Mutating a minibinder against a Desulfovibrio DNA-binding protein

The target, a DNA-binding protein from Desulfovibrio or possibly one domain of it: MQKTLQRWADTQQAAEYLGVSASLLEKDRVFGLHKIPFSRIGRRIVYDLHDLDTYLEVHKQVWEEGA

The starting binder, 87 residues long: MSNFEMLKANMSAGIDLIMNVHRGRPYKSPESAIIIAKSLISGSESLIEKVKAEGDKSEEVLMGIDFAKDVIDDLKVALRRAKKAAQ

Computed backbone of the complex, before any changes:
């Protein structure tokens, strides 16, 4: 599956992967409300898509408990 | 809870809704996502006005208001997606 060869994403790619705007994702890095995981490599911000998948799974579990 | 703390809670719930709608996860139904998105948009818009009226110009509050506007814009997109899914 060629689509999953990419492990690392920039902010725009990560935002698309999560379904949020890039602006929201950038501001969360600073404001820290949701603490969406990111890494710094030199002066670059990168997202590990495996970390984003783990993050999304944790948030899915929270909603399944609401009834 | 202060108005700002309530705004932050709404933003957190809003981000969860946006991501779950995007991935087509079973958030009960598209219909419930519509109801929740509308409530979060309206509630967050009201809370932004209340927080502004309090006059707190701290960096955290100003950043939080700016962030909340982005969350509201993304909630409007998620609402359109949920409405389309309900058709």
């Amino acid at each position: 599956m060629q689509k999953t060869l990419q492990r690392w994403a920039d902010t725009q790619q990560a935002a698309e992967y999560l379904g949020v705007s890039a602006s929201l994702l950038e501001k969360d890095r600073v404001f820290g409300l949701h603490k969406i995981p990111f890494s710094r490599i030199g002066r670059r911000i990168v997202y590990d898509l495996h970390d984003l998948d783990t993050y999304l799974e944790v948030h899915k579990q929270v909603w399944e408990e609401g009834a | 809870m202060s108005n700002f703390e309530m705004l932050k809670a709404n933003m957190s719930a809003g981000i969860d809704l946006i991501m779950n709608v995007h991935r087509g996860r079973p958030y009960k139904s598209p219909e419930s996502a519509i109801i929740i998105a509308k409530s979060l948009i309206s509630g967050s818009e009201s809370l932004i006005e209340k927080v502004k009226a309090e006059g707190d110009k701290s960096e955290e509050v100003l950043m939080g208001i700016d962030f909340a506007k982005d969350v509201i814009d993304d909630l409007k997109v998620a609402l359109r997606r949920a409405k389309k899914a309900a058709q």

The site is largely helical. Helix 1 of the binder runs from target Phe31, Leu33 and His34 toward target Val20, Tyr55 and Leu56, while helix 3 lies along target Val20 through Leu33. The loop after helix 1 reaches target Trp63. All structures and outcomes here are computed, with nothing measured. Each variant mutates the template, meaning the best binder so far.

1. Lys28 to Leu changes a loop residue with no lasting target contact. The mutation leaves the binder's predicted hold about as it was. The leucine reaches target Trp63, but that contact seems to add little, and the starting design remains the template.

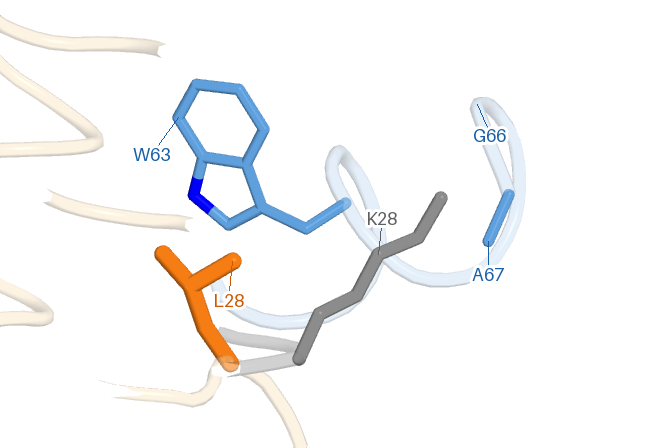
Lys28 to Leu near target Trp63, Gly66 and Ala67, with the old side chain gray, the new one orange and target residues blue. Only one of the repeated predictions is pictured each time, with dashes for its possible hydrogen bonds; only those that persist from model to model count as bonds in the text.

2. His22 to Lys comes with Ala82 to Leu. In helix 1, His22 hydrogen-bonds to the backbone of target Glu16 and Tyr17; Ala82, in helix 3, is off the interface. The pair appears to have no real effect on predicted binding. Lys22 loses those bonds but still rests against target Leu18 and Gly19, and a new bond from binder Asn20 to target Trp63 may compensate.

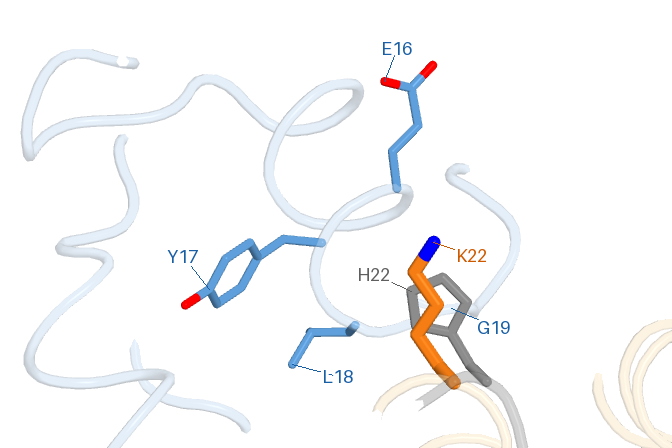
His22 to Lys beside target Glu16, Tyr17, Leu18 and Gly19.

3. Phe4 to Ile and Val71 to Ile alter a helix 1 contact with target Phe31 and a helix 3 contact with target Leu24, respectively. Together they are neutral for predicted affinity. Ile71 keeps its partner while Ile4 loses touch, suggesting that the ring at position 4 is dispensable.

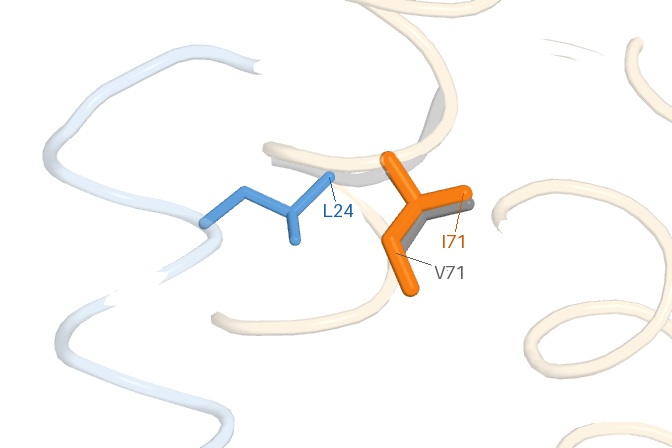
Val71 to Ile next to target Leu24.

4. Lys8 to Leu and Arg23 to Gln are both in helix 1. Lys8 lies against target Phe31 and Leu33, and Arg23 grazes target Tyr17, Asp53 and Leu56. My read of the prediction: probably no real difference in affinity. Leu8 retains target Phe31 and Gln23 settles on target Leu56, perhaps an even trade.

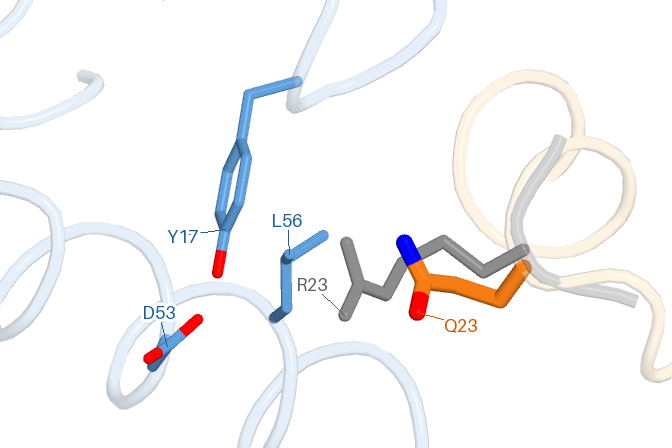
Arg23 to Gln with target Tyr17, Asp53 and Leu56.

5. Asp16 to Trp replaces a helix 1 residue that hydrogen-bonds to target His34 and His59. With it present, the binder's hold is expected to stay much the same. The indole lies against both histidines and target Tyr55 and Trp63, so added packing may offset the lost bonds.

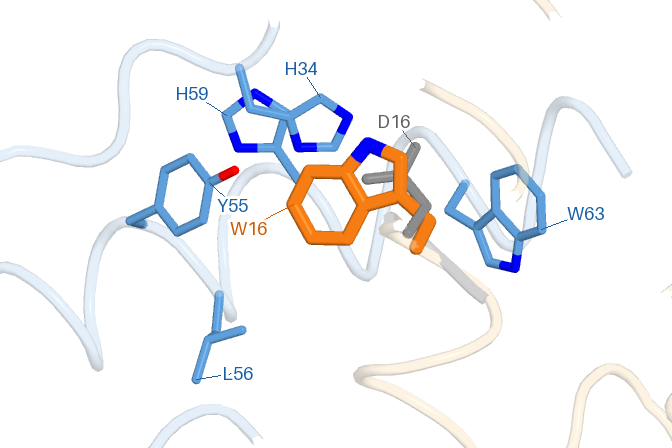
Asp16 to Trp among target His34, Tyr55, Leu56, His59 and Trp63.

6. Pro26 to Tyr, in the loop, and Ser44 to Thr, in helix 2, change residues with no persistent target contact. They leave the predicted hold tighter than the template's, and both are carried forward. Tyr26 only brushes target Glu64, and Thr44 stays off the interface. Elsewhere binder Glu60 gains target Phe31, while binder Asp66 loses its salt bridge to target Lys27. These contacts don't explain the gain, and neither mutation can be credited alone.

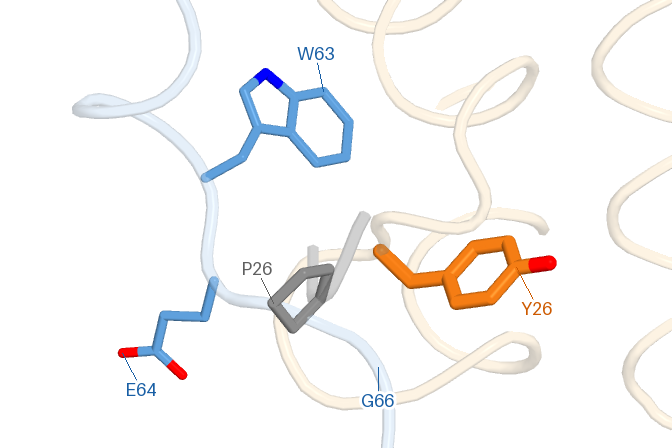
Pro26 to Tyr near target Trp63, Glu64 and Gly66, with the old binder laid onto the new pose.

7. Phe4 to Met removes the ring that leans on target Phe31. It appears to make no difference to modelled binding. Methionine only skims that residue, which again suggests that this contact near the binder's amino terminus contributes little.

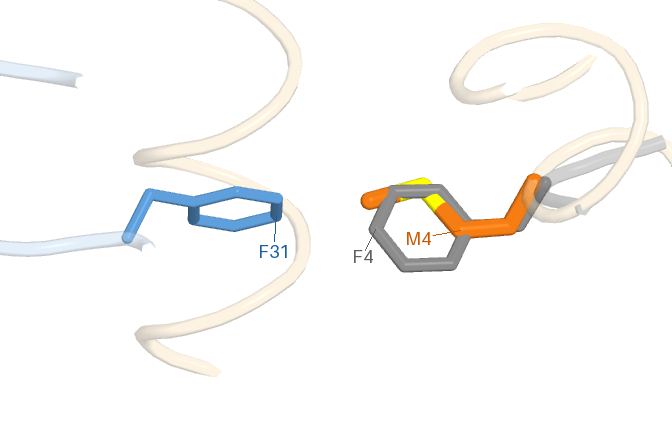
Phe4 to Met beside target Phe31.

8. Tyr27 to Pro changes a loop residue resting against target Trp63. The substitution is neutral with respect to predicted affinity. Proline keeps only a glancing contact, so this aromatic pairing is probably not a major anchor.

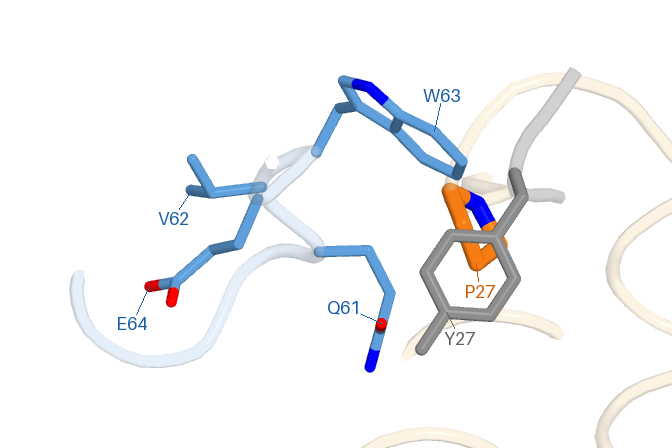
Tyr27 to Pro with target Gln61, Val62, Trp63 and Glu64.

9. Ser12 to Gln accompanies Phe67 to Leu. Ser12, in helix 1, hydrogen-bonds to target His34; Phe67, in helix 3, sits among target Leu24, Lys27, Asp28, Phe31 and Leu33. My read: probably a loss in predicted affinity. Gln12 keeps the backbone bond but loses the side-chain one, and Leu67 no longer reaches target Lys27 or Asp28. Leucine may underfill the pocket, though either mutation could be responsible.

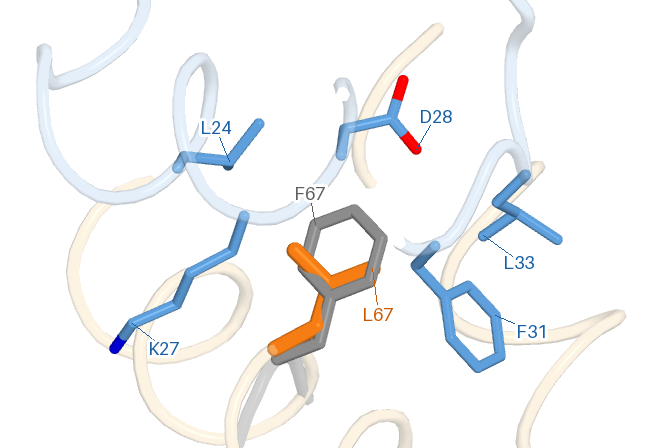
Phe67 to Leu among target Leu24, Lys27, Asp28, Phe31 and Leu33.

10. Arg23 to Phe is paired with Asp74 to His. In this template Arg23 hydrogen-bonds to the backbone of target Tyr17, while Asp74, in helix 3, bonds to both backbone and side chain of target Ser21. With both mutations present, the hold is predicted to loosen greatly. Phe23 trades its bond for packing against target Tyr17 and Leu56. His74 still bonds to target Ser21, but may suit the start of that target helix less well than a carboxylate. I can't separate the two effects.

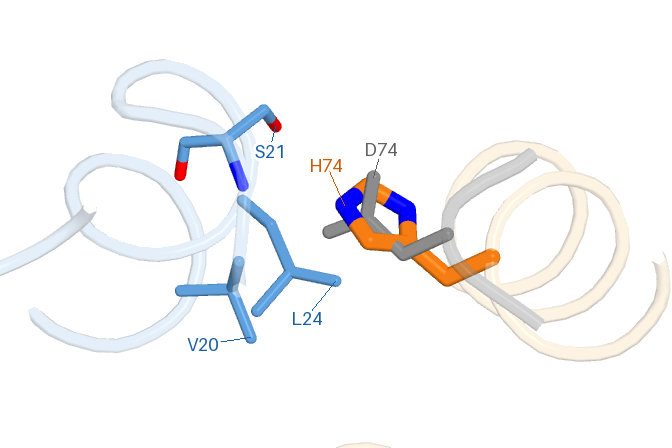
Asp74 to His beside target Val20, Ser21 and Leu24.

11. Asn20 to Lys and Arg23 to Met alter helix 1 where it meets target Trp63 and the backbone of target Tyr17, respectively. They leave the modelled hold looser than the template's. Lys20 keeps its contact, but Met23 gives up the hydrogen bond and lies against target Leu56, and binder His22 loses its bond to target Glu16. Those missing bonds to the target backbone may be the cost, though the lysine could contribute.

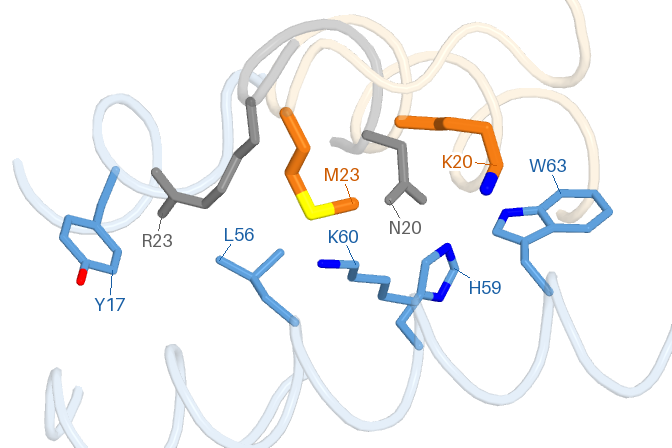
Asn20 to Lys and Arg23 to Met with target Tyr17, Leu56, His59, Lys60 and Trp63.

12. Met19 to Ile changes a helix 1 residue seated against target Tyr55 and Leu56. It appears to improve predicted binding, and joins the template. Isoleucine keeps both contacts and adds target His59, while binder Arg25 gains a backbone hydrogen bond to target Trp63. A compact, branched side chain probably fits this patch with less flexibility to lose.

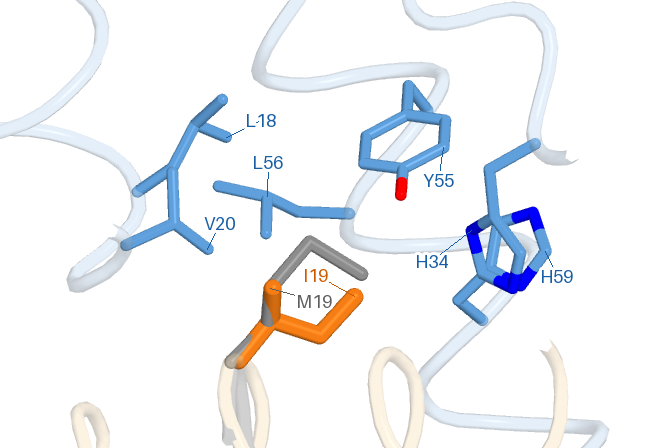
Met19 to Ile among target Leu18, Val20, His34, Tyr55, Leu56 and His59.

13. Ser12 to Thr adds a methyl group to a residue that hydrogen-bonds to target His34. The substitution is neutral for computed affinity. The backbone bond survives, and packing against the histidine seems to make up for the lost side-chain bond.

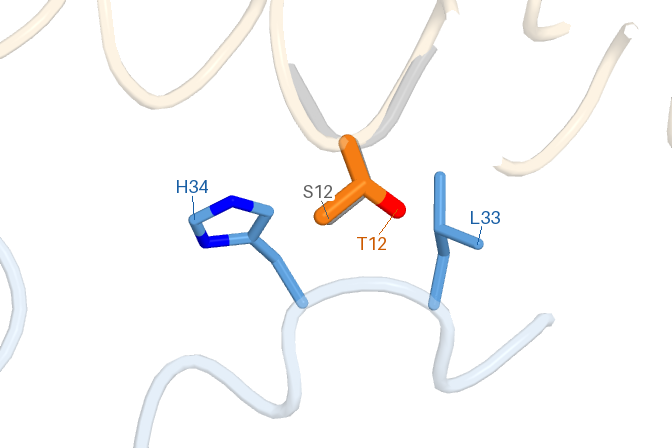
Ser12 to Thr next to target Leu33 and His34.

14. Met11 to Ser and Ile19 to Tyr both fall in helix 1, where Met11 covers target Leu33 and Ile19 meets target Tyr55, Leu56 and His59. Here's my read: probably a large loss in predicted affinity. Ser11 scarcely reaches its partner, while Tyr19 adds target Leu18 and Val20 and a hydrogen bond to target Tyr55. Binder Leu17, Ile18 and Asn20 lose packing, so the tyrosine may wedge the helix away, though uncovering target Leu33 could matter as much.

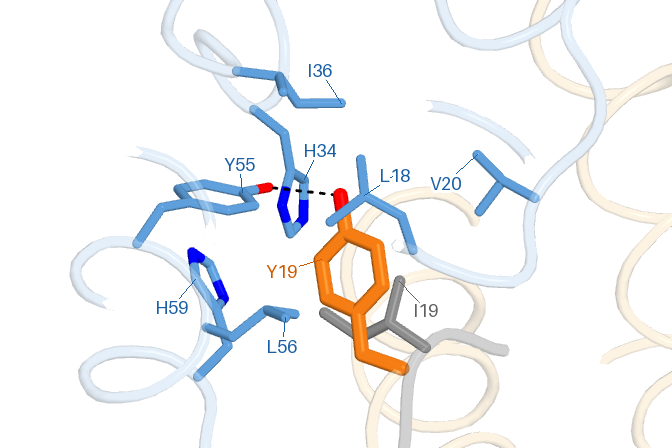
Ile19 to Tyr among target Leu18, Val20, Tyr55, Leu56 and His59.

15. Ile18 to Leu comes with Tyr26 to Leu. Ile18, in helix 1, contacts target Val20, and Tyr26 now grazes target Trp63. With both in place, the hold is expected to loosen. Each leucine keeps the old contact, so the cause is unclear, although binder Asn20 and Arg25 both let go of target Trp63.

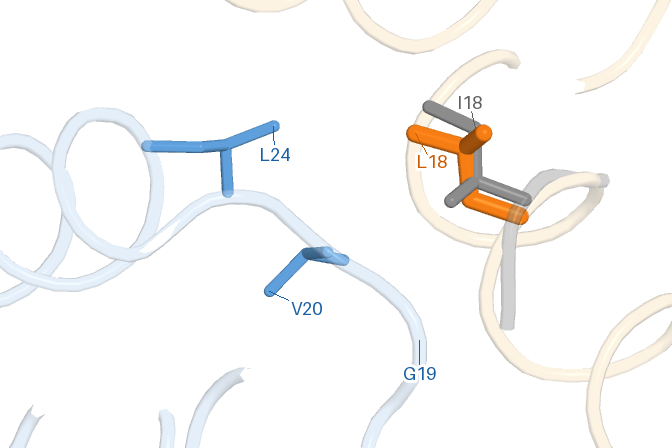
Ile18 to Leu near target Gly19, Val20 and Leu24.

16. Phe67 to Trp enlarges the ring enclosed by target Leu24, Lys27, Asp28, Phe31 and Leu33. It leaves the predicted hold far looser than the template's. Tryptophan keeps all those neighbors and even hydrogen-bonds to the backbone of target Leu24, so the contacts alone don't explain it. I suspect the indole is too big to sit comfortably.

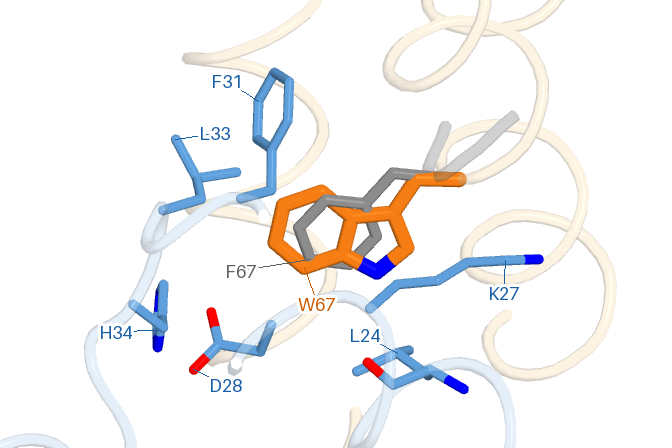
Phe67 to Trp among target Leu24, Lys27, Asp28, Phe31, Leu33 and His34.

17. Met11 to Trp replaces the flexible side chain lying on target Leu33. It appears to impair modelled binding severely. Trp11 keeps the contact and bonds to that residue's backbone, but binder Phe4 and Lys8 lose their packing on the target. The bulky ring probably lifts the start of helix 1.

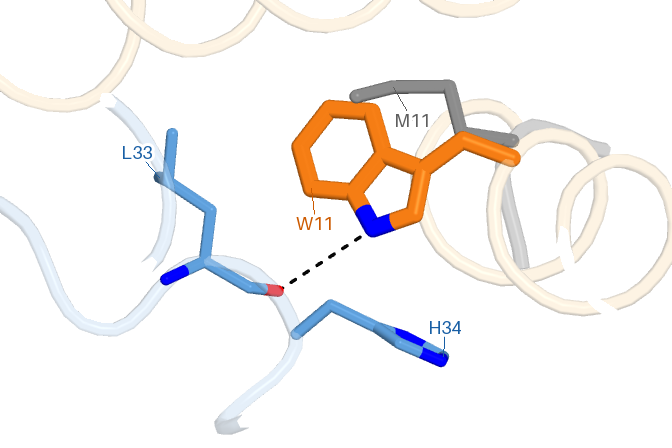
Met11 to Trp beside target Leu33 and His34.

18. Asp74 to Ser shortens the residue that bonds to target Ser21 and touches target Val20 and Leu24. The substitution reduces predicted affinity. Only the bond to the backbone of target Ser21 remains, suggesting that the carboxylate's reach, and perhaps its charge, matters here.

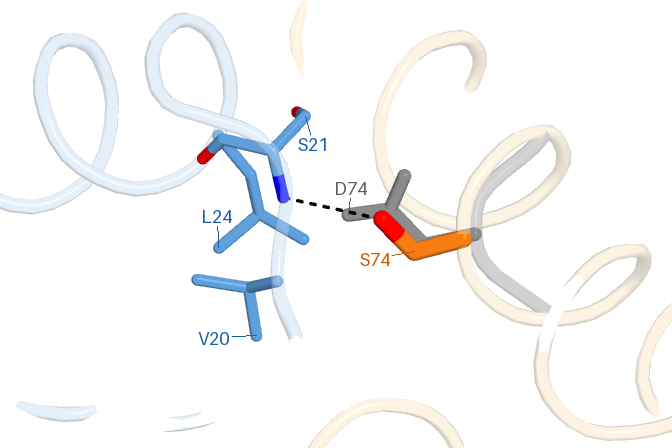
Asp74 to Ser with target Val20, Ser21 and Leu24.

19. Ile19 to His is combined with Arg25 to Gln. Ile19 sits on target Tyr55, Leu56 and His59; Arg25, in the loop, lies along target Lys60 and makes a backbone bond to target Trp63. My read of the prediction: probably a loss in affinity. His19 hydrogen-bonds to target Leu18 and Tyr55 but loses target His59, and Gln25 merely brushes target Lys60. A polar ring in a greasy patch, a less anchored loop, or both could account for it.

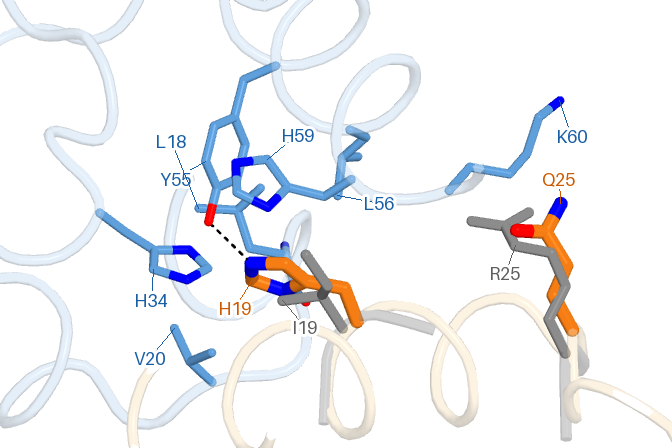
Ile19 to His and Arg25 to Gln with target Leu18, Tyr55, Leu56, His59 and Lys60.

The best design is variant 12, which carries Met19 to Ile, Pro26 to Tyr and Ser44 to Thr. It is predicted to bind far better than the start, with a confidently modelled interface.

Its sequence: MSNFEMLKANMSAGIDLIINVHRGRYYKSPESAIIIAKSLISGTESLIEKVKAEGDKSEEVLMGIDFAKDVIDDLKVALRRAKKAAQ

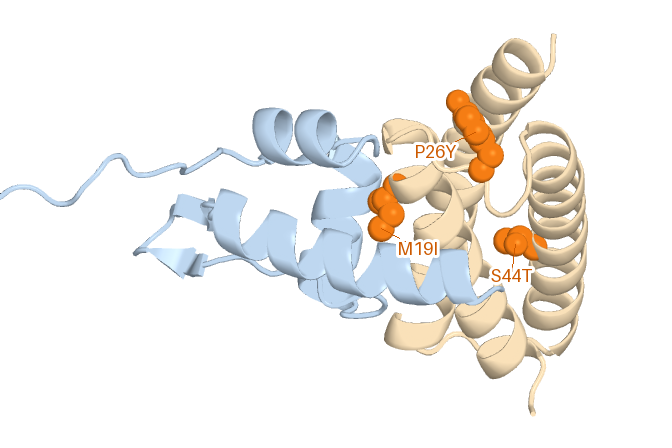
The final complex, with the target pale blue, the binder pale orange and the mutated binder side chains Ile19, Tyr26 and Thr44 as orange spheres.

Against this target, the predictions favor hydrophobic side chains of closely matched size. Binder position 67 does best with phenylalanine among target Leu24, Phe31 and Leu33, position 19 with isoleucine against target Tyr55, Leu56 and His59, and position 11 with methionine over target Leu33. The clearest polar preference is for binder Asp74 facing target Ser21. On the evidence of paired mutations only, they also favor keeping binder Tyr26 with Thr44, and binder Arg23 where it bonds to the target backbone. Binder positions 4, 16, 27 and 28 tolerate the changes tried, and position 12 accepts threonine.

The predictions argue against tryptophan at binder position 11 or 67 and serine at 74, and less directly against polar rings at 19. An extra hydrogen bond is a poor reason to accept more bulk here, since several variants gain one and are still predicted to bind much more weakly.